The binder covered a patch of strands and loops on a ricin B lectin domain-containing protein from Actinomycetes, where a cluster of acidic side chains lay beside an arginine and a tryptophan. The binder was a 117-residue nanobody, and it met this surface with all three complementarity-determining regions (CDRs) and part of its framework.

Target sequence: MPAPQASKGASTITGSGGKCLAAGPVTLYGGTALQLYDCDGSASQNWSVASDGSLRSRGECMDVRDAGTVNGSQVQLFSCNTTPAQHWTYTSRRELVNPQSGRCLDADRLEIWDCTGGTDQKWTLPSP

Starting nanobody: QVQLQESGGGLVQAGGSLRLSCAASGSISSMHRIGWYRQAPGKQRELVAVIRDGKTYYADSVKGRFTISRDNAKNTVYLQMDSLRPEDTAVYYCNALRWGGGWEDYWGQGTQVTVSS

Backbone model:
Amino acid sequence: MPAPQASKGASTITGSGGKCLAAGPVTLYGGTALQLYDCDGSASQNWSVASDGSLRSRGECMDVRDAGTVNGSQVQLFSCNTTPAQHWTYTSRRELVNPQSGRCLDADRLEIWDCTGGTDQKWTLPSP
Amino acid sequence: QVQLQESGGGLVQAGGSLRLSCAASGSISSMHRIGWYRQAPGKQRELVAVIRDGKTYYADSVKGRFTISRDNAKNTVYLQMDSLRPEDTAVYYCNALRWGGGWEDYWGQGTQVTVSS
Repeated sequence: MPAPQASKGASTITGSGGKCLAAGPVTLYGGTALQLYDCDGSASQNWSVASDGSLRSRGECMDVRDAGTVNGSQVQLFSCNTTPAQHWTYTSRRELVNPQSGRCLDADRLEIWDCTGGTDQKWTLPSP
Repeated sequence: QVQLQESGGGLVQAGGSLRLSCAASGSISSMHRIGWYRQAPGKQRELVAVIRDGKTYYADSVKGRFTISRDNAKNTVYLQMDSLRPEDTAVYYCNALRWGGGWEDYWGQGTQVTVSS
């Protein structure tokens, strides 16, 4: 079965291997883990791109934990707080860059990392 | 699957050196990335040094003092730690990440490094 990329552009963030970014079921102190799963249409894989540069799911924001800026800083879902840790720029190279760190969202462990140009840092966002 | 075993930890005086080894039960040349993390009491685990796509990455706090290397024939990755400081005291973990139809994330049991003043 070919990957279902076309059917998932309306509300999903799709990354490495054609998989969908999902809010995990585990609740962390101060945030919820993210992971890549087969796209299944569930609400946990539902994202919107807000005009303020935030990426939102279930009323919360994609967030670099503890406002980290270094390679390997974890990315999570967290209460929206308008800080630079929740700001993302989508580039023509299909990167999600956190401008505060200058680093890219990376599928390896859902963290920020130096932008490498690799396929594990390329994302497809919901259409506006 | 792949098992990782750290060794070489211990007690050392500040300014001293240690070399950590991580022996893998399988090929490390197939790993997307491999390296070292550490966790001090009461702190979150942090990246120390990683080999990824032929490049090395270091935490700022260890640059110039620590050197990561690997020996693919021995399936072993090393961390040479020089000019050790008390703040380097932590459990050091080996980590490897491989793509095999999904991401496979392997962790060792950890080895204690204690740097006394």

Residues are numbered sequentially along each chain, without an antibody numbering scheme. All structures were modeled rather than measured, so every binding effect is a prediction. Each design was made from, and compared with, the best nanobody so far, called the incumbent.

## Design 1: H32N

In CDR1, H32 formed hydrogen bonds to the target's D108 and D120. Versus the incumbent, the H32N variant was predicted to be the weaker binder, and it was dropped. N32 made no lasting contact, probably because the shorter asparagine could not reach the carboxylates.

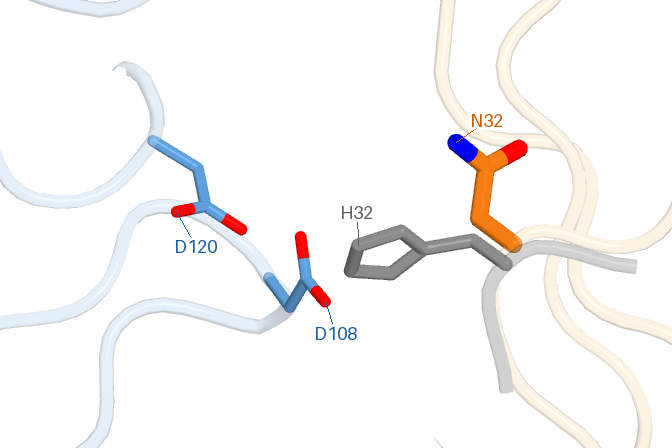
H32N beside target D108 and D120, with the old side chain gray, the new one orange and target residues blue. These views use one predicted model apiece and draw its polar contacts as dashes; a bond that most other predictions lack is treated as absent in the text.

## Design 2: D105N

D105 in CDR3 formed a salt bridge with the target's R109. The computed outcome of D105N was a greatly destabilized complex. N105 still made a hydrogen bond to that arginine. Since asparagine is nearly the shape of aspartate, the missing negative charge was the likely cause.

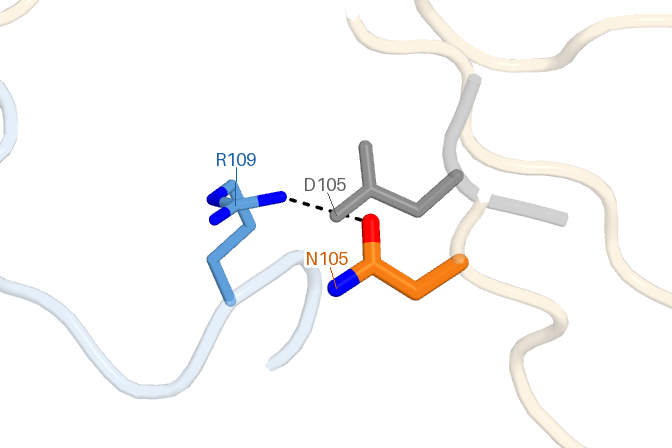
D105N beside target R109.

## Design 3: I34V/R52K/T56L

R52 in CDR2 formed salt bridges with the target's D106, D108 and D120 and lay against its W113, while binder residues I34 and T56 made no steady contact. In a word, the prediction for I34V/R52K/T56L was better, and this design became the incumbent.

K52 kept the same partners, so lysine could evidently supply the positive charge that suits this acidic cluster. V34 and L56 stayed out of contact. Elsewhere, the binder's W103 gained a hydrogen bond to target S16 and packing against S16 and D120. No single mutation could be credited.

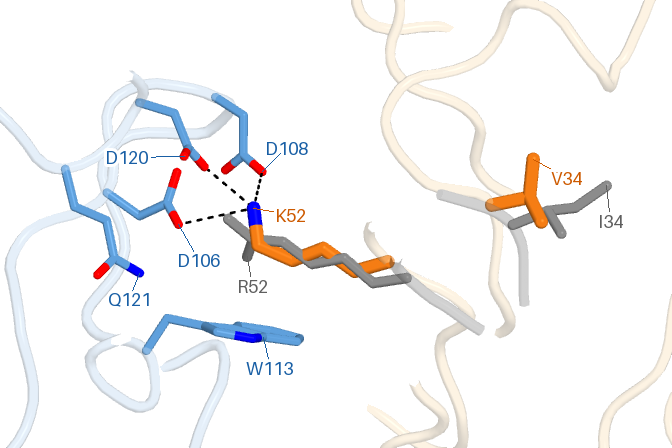
R52K and I34V, with target D106, D108, W113 and D120.

## Design 4: G102R

G102 in CDR3 only grazed the target's K19. What G102R did to predicted binding was leave it about as it was, so the incumbent stayed. R102 found no steady partner, and the backbone of binder G101 lost its hydrogen bond to K19, apparently at little cost.

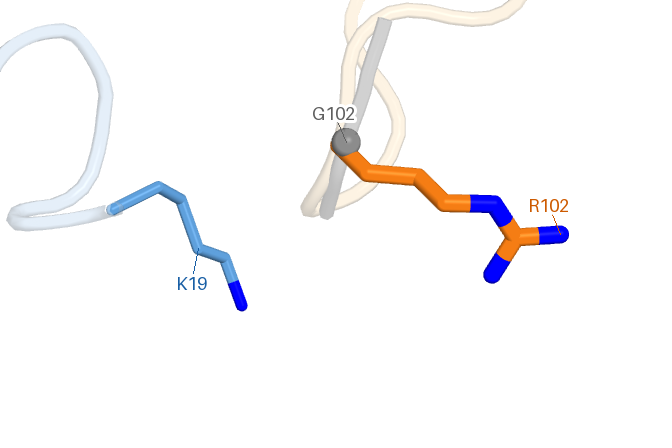
G102R near target K19.

## Design 5: R33T

R33 in CDR1 formed salt bridges with the target's D108 and E111 and rested against its D108, W113 and, despite the like charge, R109. Against the incumbent, R33T was expected to be a far weaker binder.

T33 merely brushed D108. Binder H32 lost its hydrogen bond to that aspartate, and binder W107 its packing against target R109. New contacts to R109 from binder Y37 and N95 apparently could not make up for the long, charged side chain.

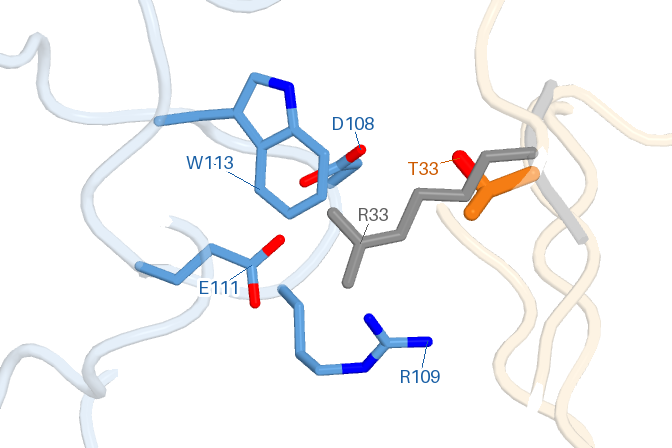
R33T with target D108, R109, E111 and W113.

## Design 6: L97V

L97 in CDR3 lay against the target's D108 and R109. The modeled outcome of L97V was a more stable complex, and the mutation was carried forward. V97 touched the same residues, so the contacts did not explain the gain. The smaller side chain may have fitted more easily.

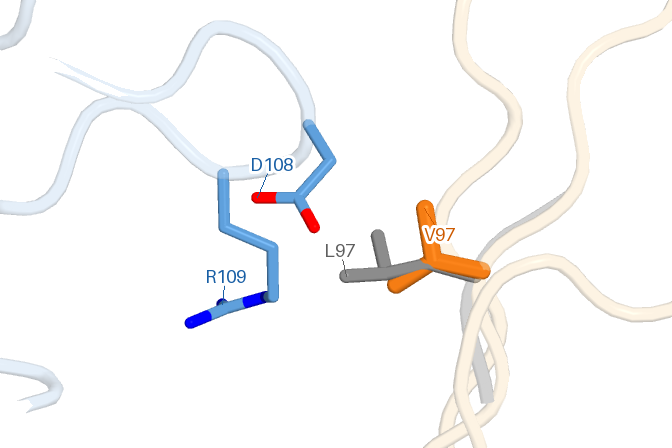
L97V beside target D108 and R109.

## Design 7: R33Y/K52M/Y57D

Binder residues R33 and K52 paired with the target's acidic cluster, and Y57 in CDR2 leaned on its W113. Summed up briefly, the prediction for R33Y/K52M/Y57D was far worse. The nanobody could not be placed reliably on the target. Removing two positive charges and adding a negative one plausibly ill suited an acidic surface, although the individual effects could not be separated.

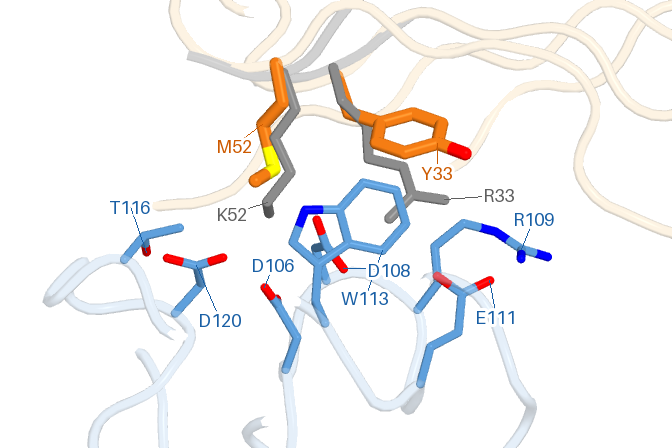
K52M and R33Y laid onto the earlier design's pose, with target residues including D106, D108, E111 and D120.

## Design 8: R98K

R98 in CDR3 had no steady contact with the target. R98K left predicted binding essentially as it was and was not kept. K98 also made no contact, consistent with a charge-conserving exchange at a position that contributed little directly.

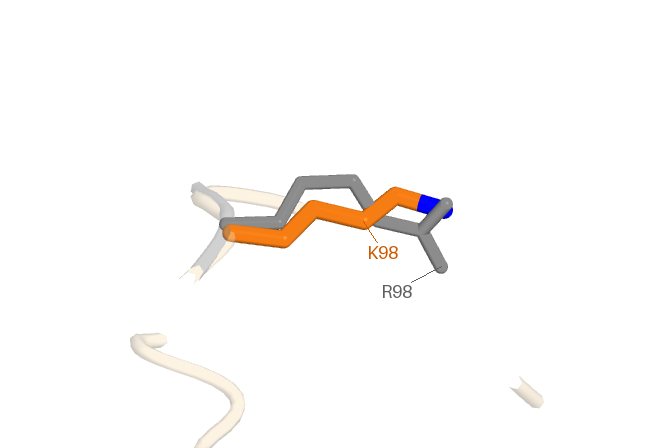
R98K, with no target residue near enough to draw.

## Design 9: G100A

G100, also in CDR3, had no lasting partner on the target. The G100A variant was predicted to bind about as well as the incumbent, which was retained. A100 gained no contact, and the loop seemed to tolerate the added methyl group.

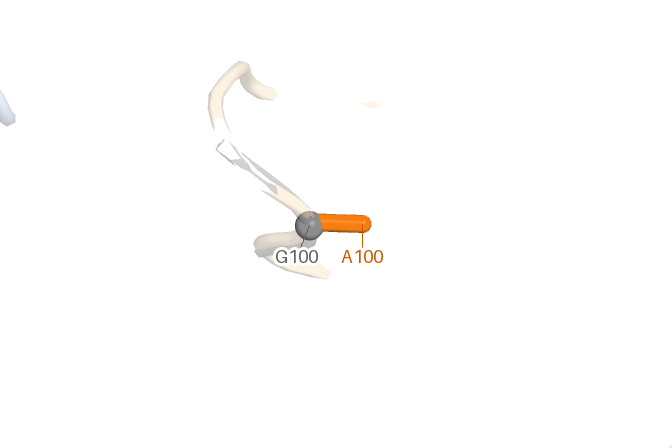
G100A, with no target residue within drawing range.

## Design 10: R33G/Y57H/D105F

The binder's R33 paired with target D108 and E111, its Y57 touched target W113, and its D105 paired with target R109. The computed outcome of R33G/Y57H/D105F was a severely destabilized complex. No trustworthy bound arrangement emerged. Positions 33 and 105 had each been sensitive alone, so the loss of their charges was a reasonable explanation.

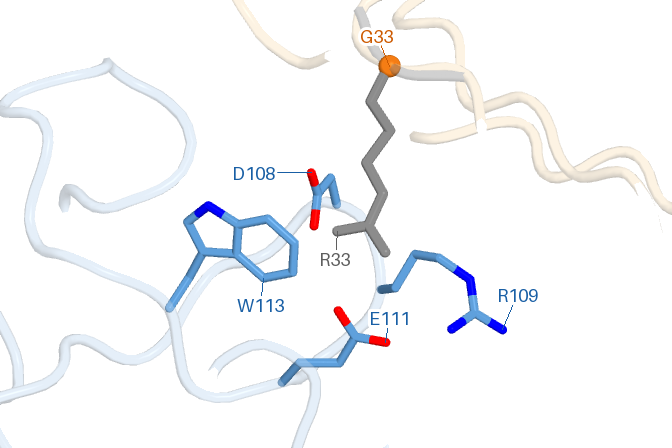
R33G laid onto the earlier design's pose, with target D108, R109, E111 and W113.

## Design 11: W103Y

W103 in CDR3 made a hydrogen bond to the target's S16 and covered its S16, A107, D108 and D120. In short, W103Y was predicted to be much worse.

Y103 kept these contacts, but others disappeared: binder H32 against target D120, binder V97 against target R109, and a hydrogen bond from binder Y37 to target E111. The larger indole ring may have seated the nanobody in a way that supported the rest of the interface.

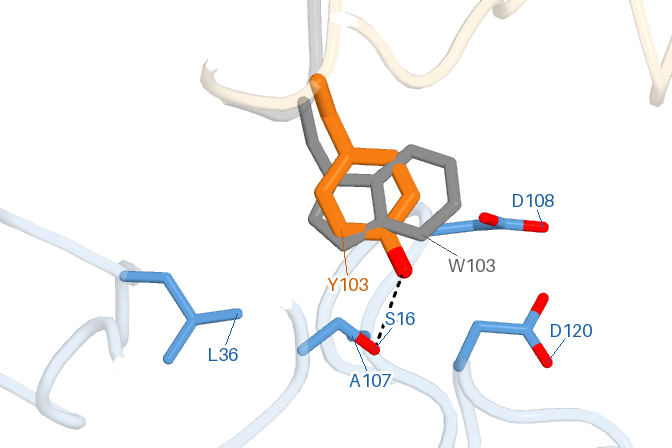
W103Y with target S16, L36, A107, D108 and D120.

## Design 12: R33H

The binder's R33 bridged the target's D108 and E111. What R33H did to predicted binding was weaken it sharply. The modeled placement was too uncertain for contacts to be read. Histidine is shorter than arginine and mostly uncharged at neutral pH, so it probably could not replace the salt bridges.

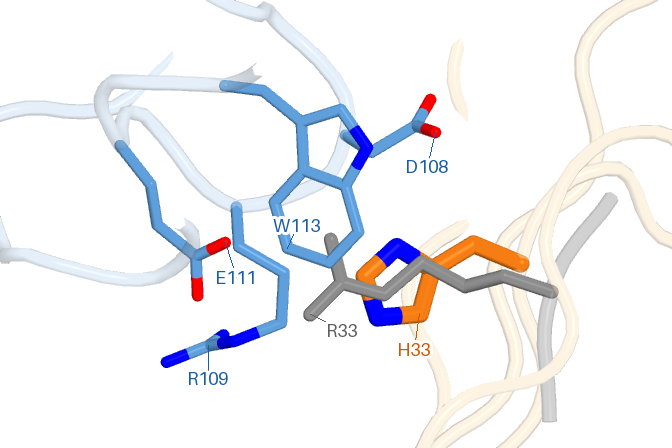
R33H with target D108, R109, E111 and W113.

## Design 13: R33W

Besides pairing with acids, binder R33 pressed against the target's R109 and W113. Compared with the incumbent, R33W was expected to bind far more weakly. The model gave no dependable complex, which suggested that bulk and a flat surface were no substitute for a flexible, positive side chain.

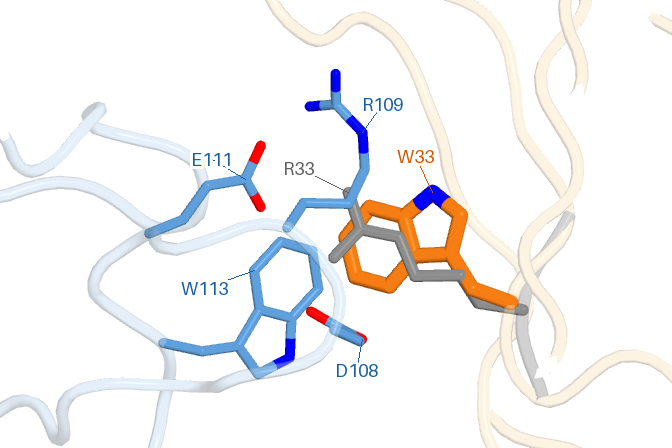
R33W laid onto the earlier design's pose, with target D108, R109, E111 and W113.

## Design 14: K52R/R98K/W103F

Binder K52 paired with target D106, D108 and D120, binder R98 had no steady partner, and binder W103 spanned target S16, A107, D108 and D120. The predicted outcome of K52R/R98K/W103F was a much less stable complex.

R52 lacked the salt bridge to D108, and F103, whose ring has no hydrogen-bond donor, lost S16 and D120. Binder H32, Y37 and Q44 also lost contacts. Because R98K alone had been neutral, suspicion fell on the other two mutations, in unknown shares.

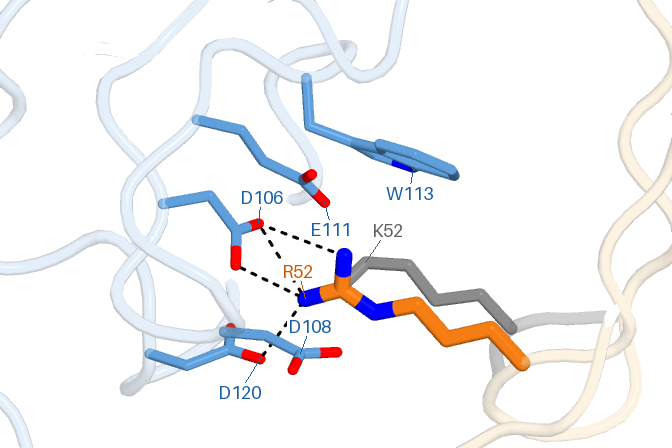
K52R with target D106, D108, E111, W113 and D120.

## Design 15: Y57H/V97F/D105Y

The binder's Y57 touched target W113, its V97 lay on target D108 and R109, and its D105 paired with that same arginine. Put simply, the prediction for Y57H/V97F/D105Y was far worse. No binding mode could be assigned with confidence. Losing the charge at 105 may have been enough, and phenylalanine may also have crowded position 97.

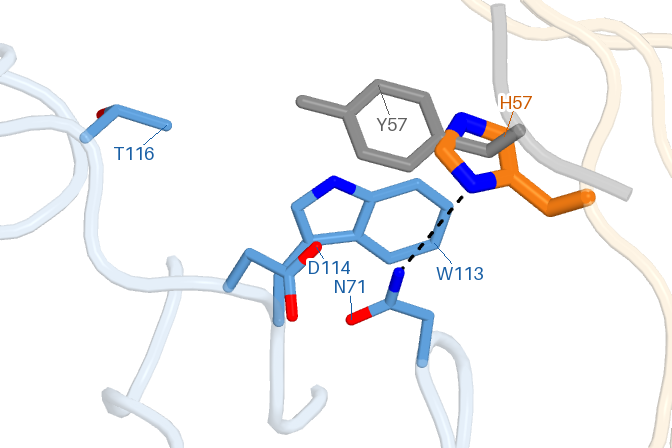
Y57H with target N71, W113, D114 and T116.

## Design 16: R33G

Binder R33 reached the target's D108, R109, E111 and W113. What R33G did by itself was greatly weaken predicted binding. The nanobody found no convincing position, presumably because glycine offered neither charge nor packing. This mutation alone could therefore have accounted for the result of design 10.

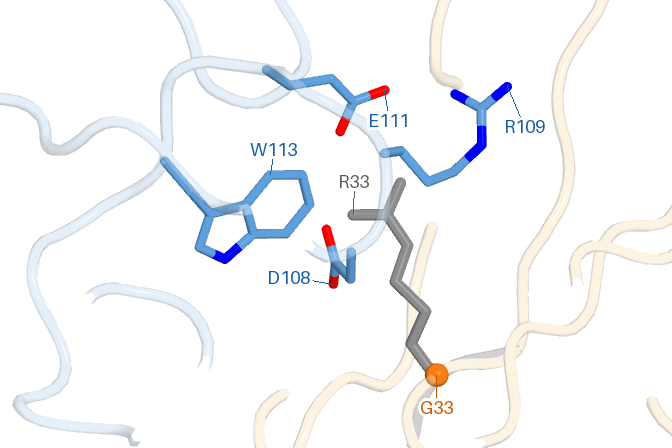
R33G laid onto the earlier design's pose, beside target D108, R109, E111 and W113.

## Design 17: V50I/K52L/Y57W

V50, K52 and Y57 of CDR2 all met the target's W113, and K52 also paired with its aspartates. Versus the incumbent, V50I/K52L/Y57W was predicted to be by far the weaker binder. Its placement remained unresolved. Leucine may have left the aspartates without a countercharge, or the larger neighbors may have crowded W113.

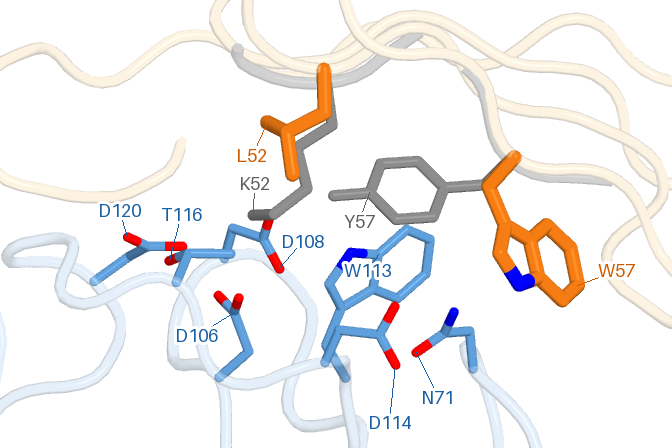
K52L and Y57W laid onto the earlier design's pose, with target residues including D106, D108, W113 and D120.

## Design 18: R33E

Binder R33 paired with target D108 and E111 but also lay near the target's positive R109. The computed outcome of R33E was a strongly destabilized complex, with no reliable geometry. Any attraction between glutamate and R109 was probably outweighed by repulsion from the surrounding acids.

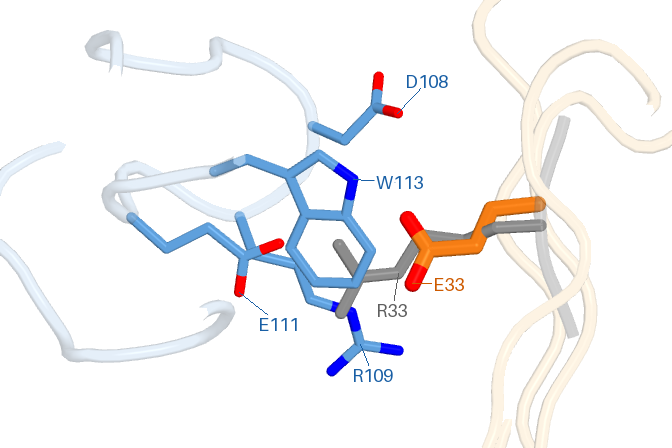
R33E with target D108, R109, E111 and W113.

## What the predictions favored

The best nanobody was design 6, which carried I34V/R52K/T56L/L97V. It was predicted to bind far better than the starting sequence, and its interface was modeled with confidence.

Final nanobody: QVQLQESGGGLVQAGGSLRLSCAASGSISSMHRVGWYRQAPGKQRELVAVIKDGKLYYADSVKGRFTISRDNAKNTVYLQMDSLRPEDTAVYYCNAVRWGGGWEDYWGQGTQVTVSS

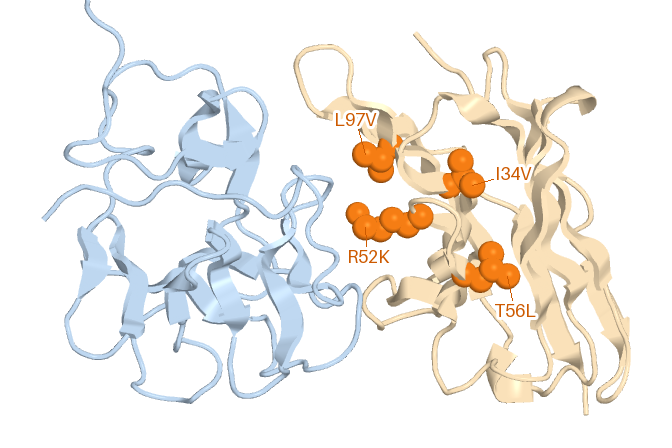
The whole final complex, with the target pale blue, the binder pale orange and the side chains of I34V/R52K/T56L/L97V as orange spheres.

Above all, the predictions favored matching the target's charges. Its acidic cluster of D106, D108, E111 and D120 was best met by arginine at binder position 33, a positive residue at 52 (lysine in the best design) and a hydrogen-bonding histidine at 32. The target's R109 called for a negative charge at binder position 105.

Around these pairs, the predictions favored tryptophan over tyrosine at binder position 103 and valine over leucine at 97. The binder's L47, V50 and Y57 gave target W113 hydrophobic and aromatic neighbors, although none was tested alone. Binder positions 98, 100 and 102 tolerated the mutations tried, without benefit. The changes to avoid were replacing the binder's R33, neutralizing its D105, shrinking its H32 or W103 and, on the evidence of combined mutations only, putting a hydrophobic residue at 52.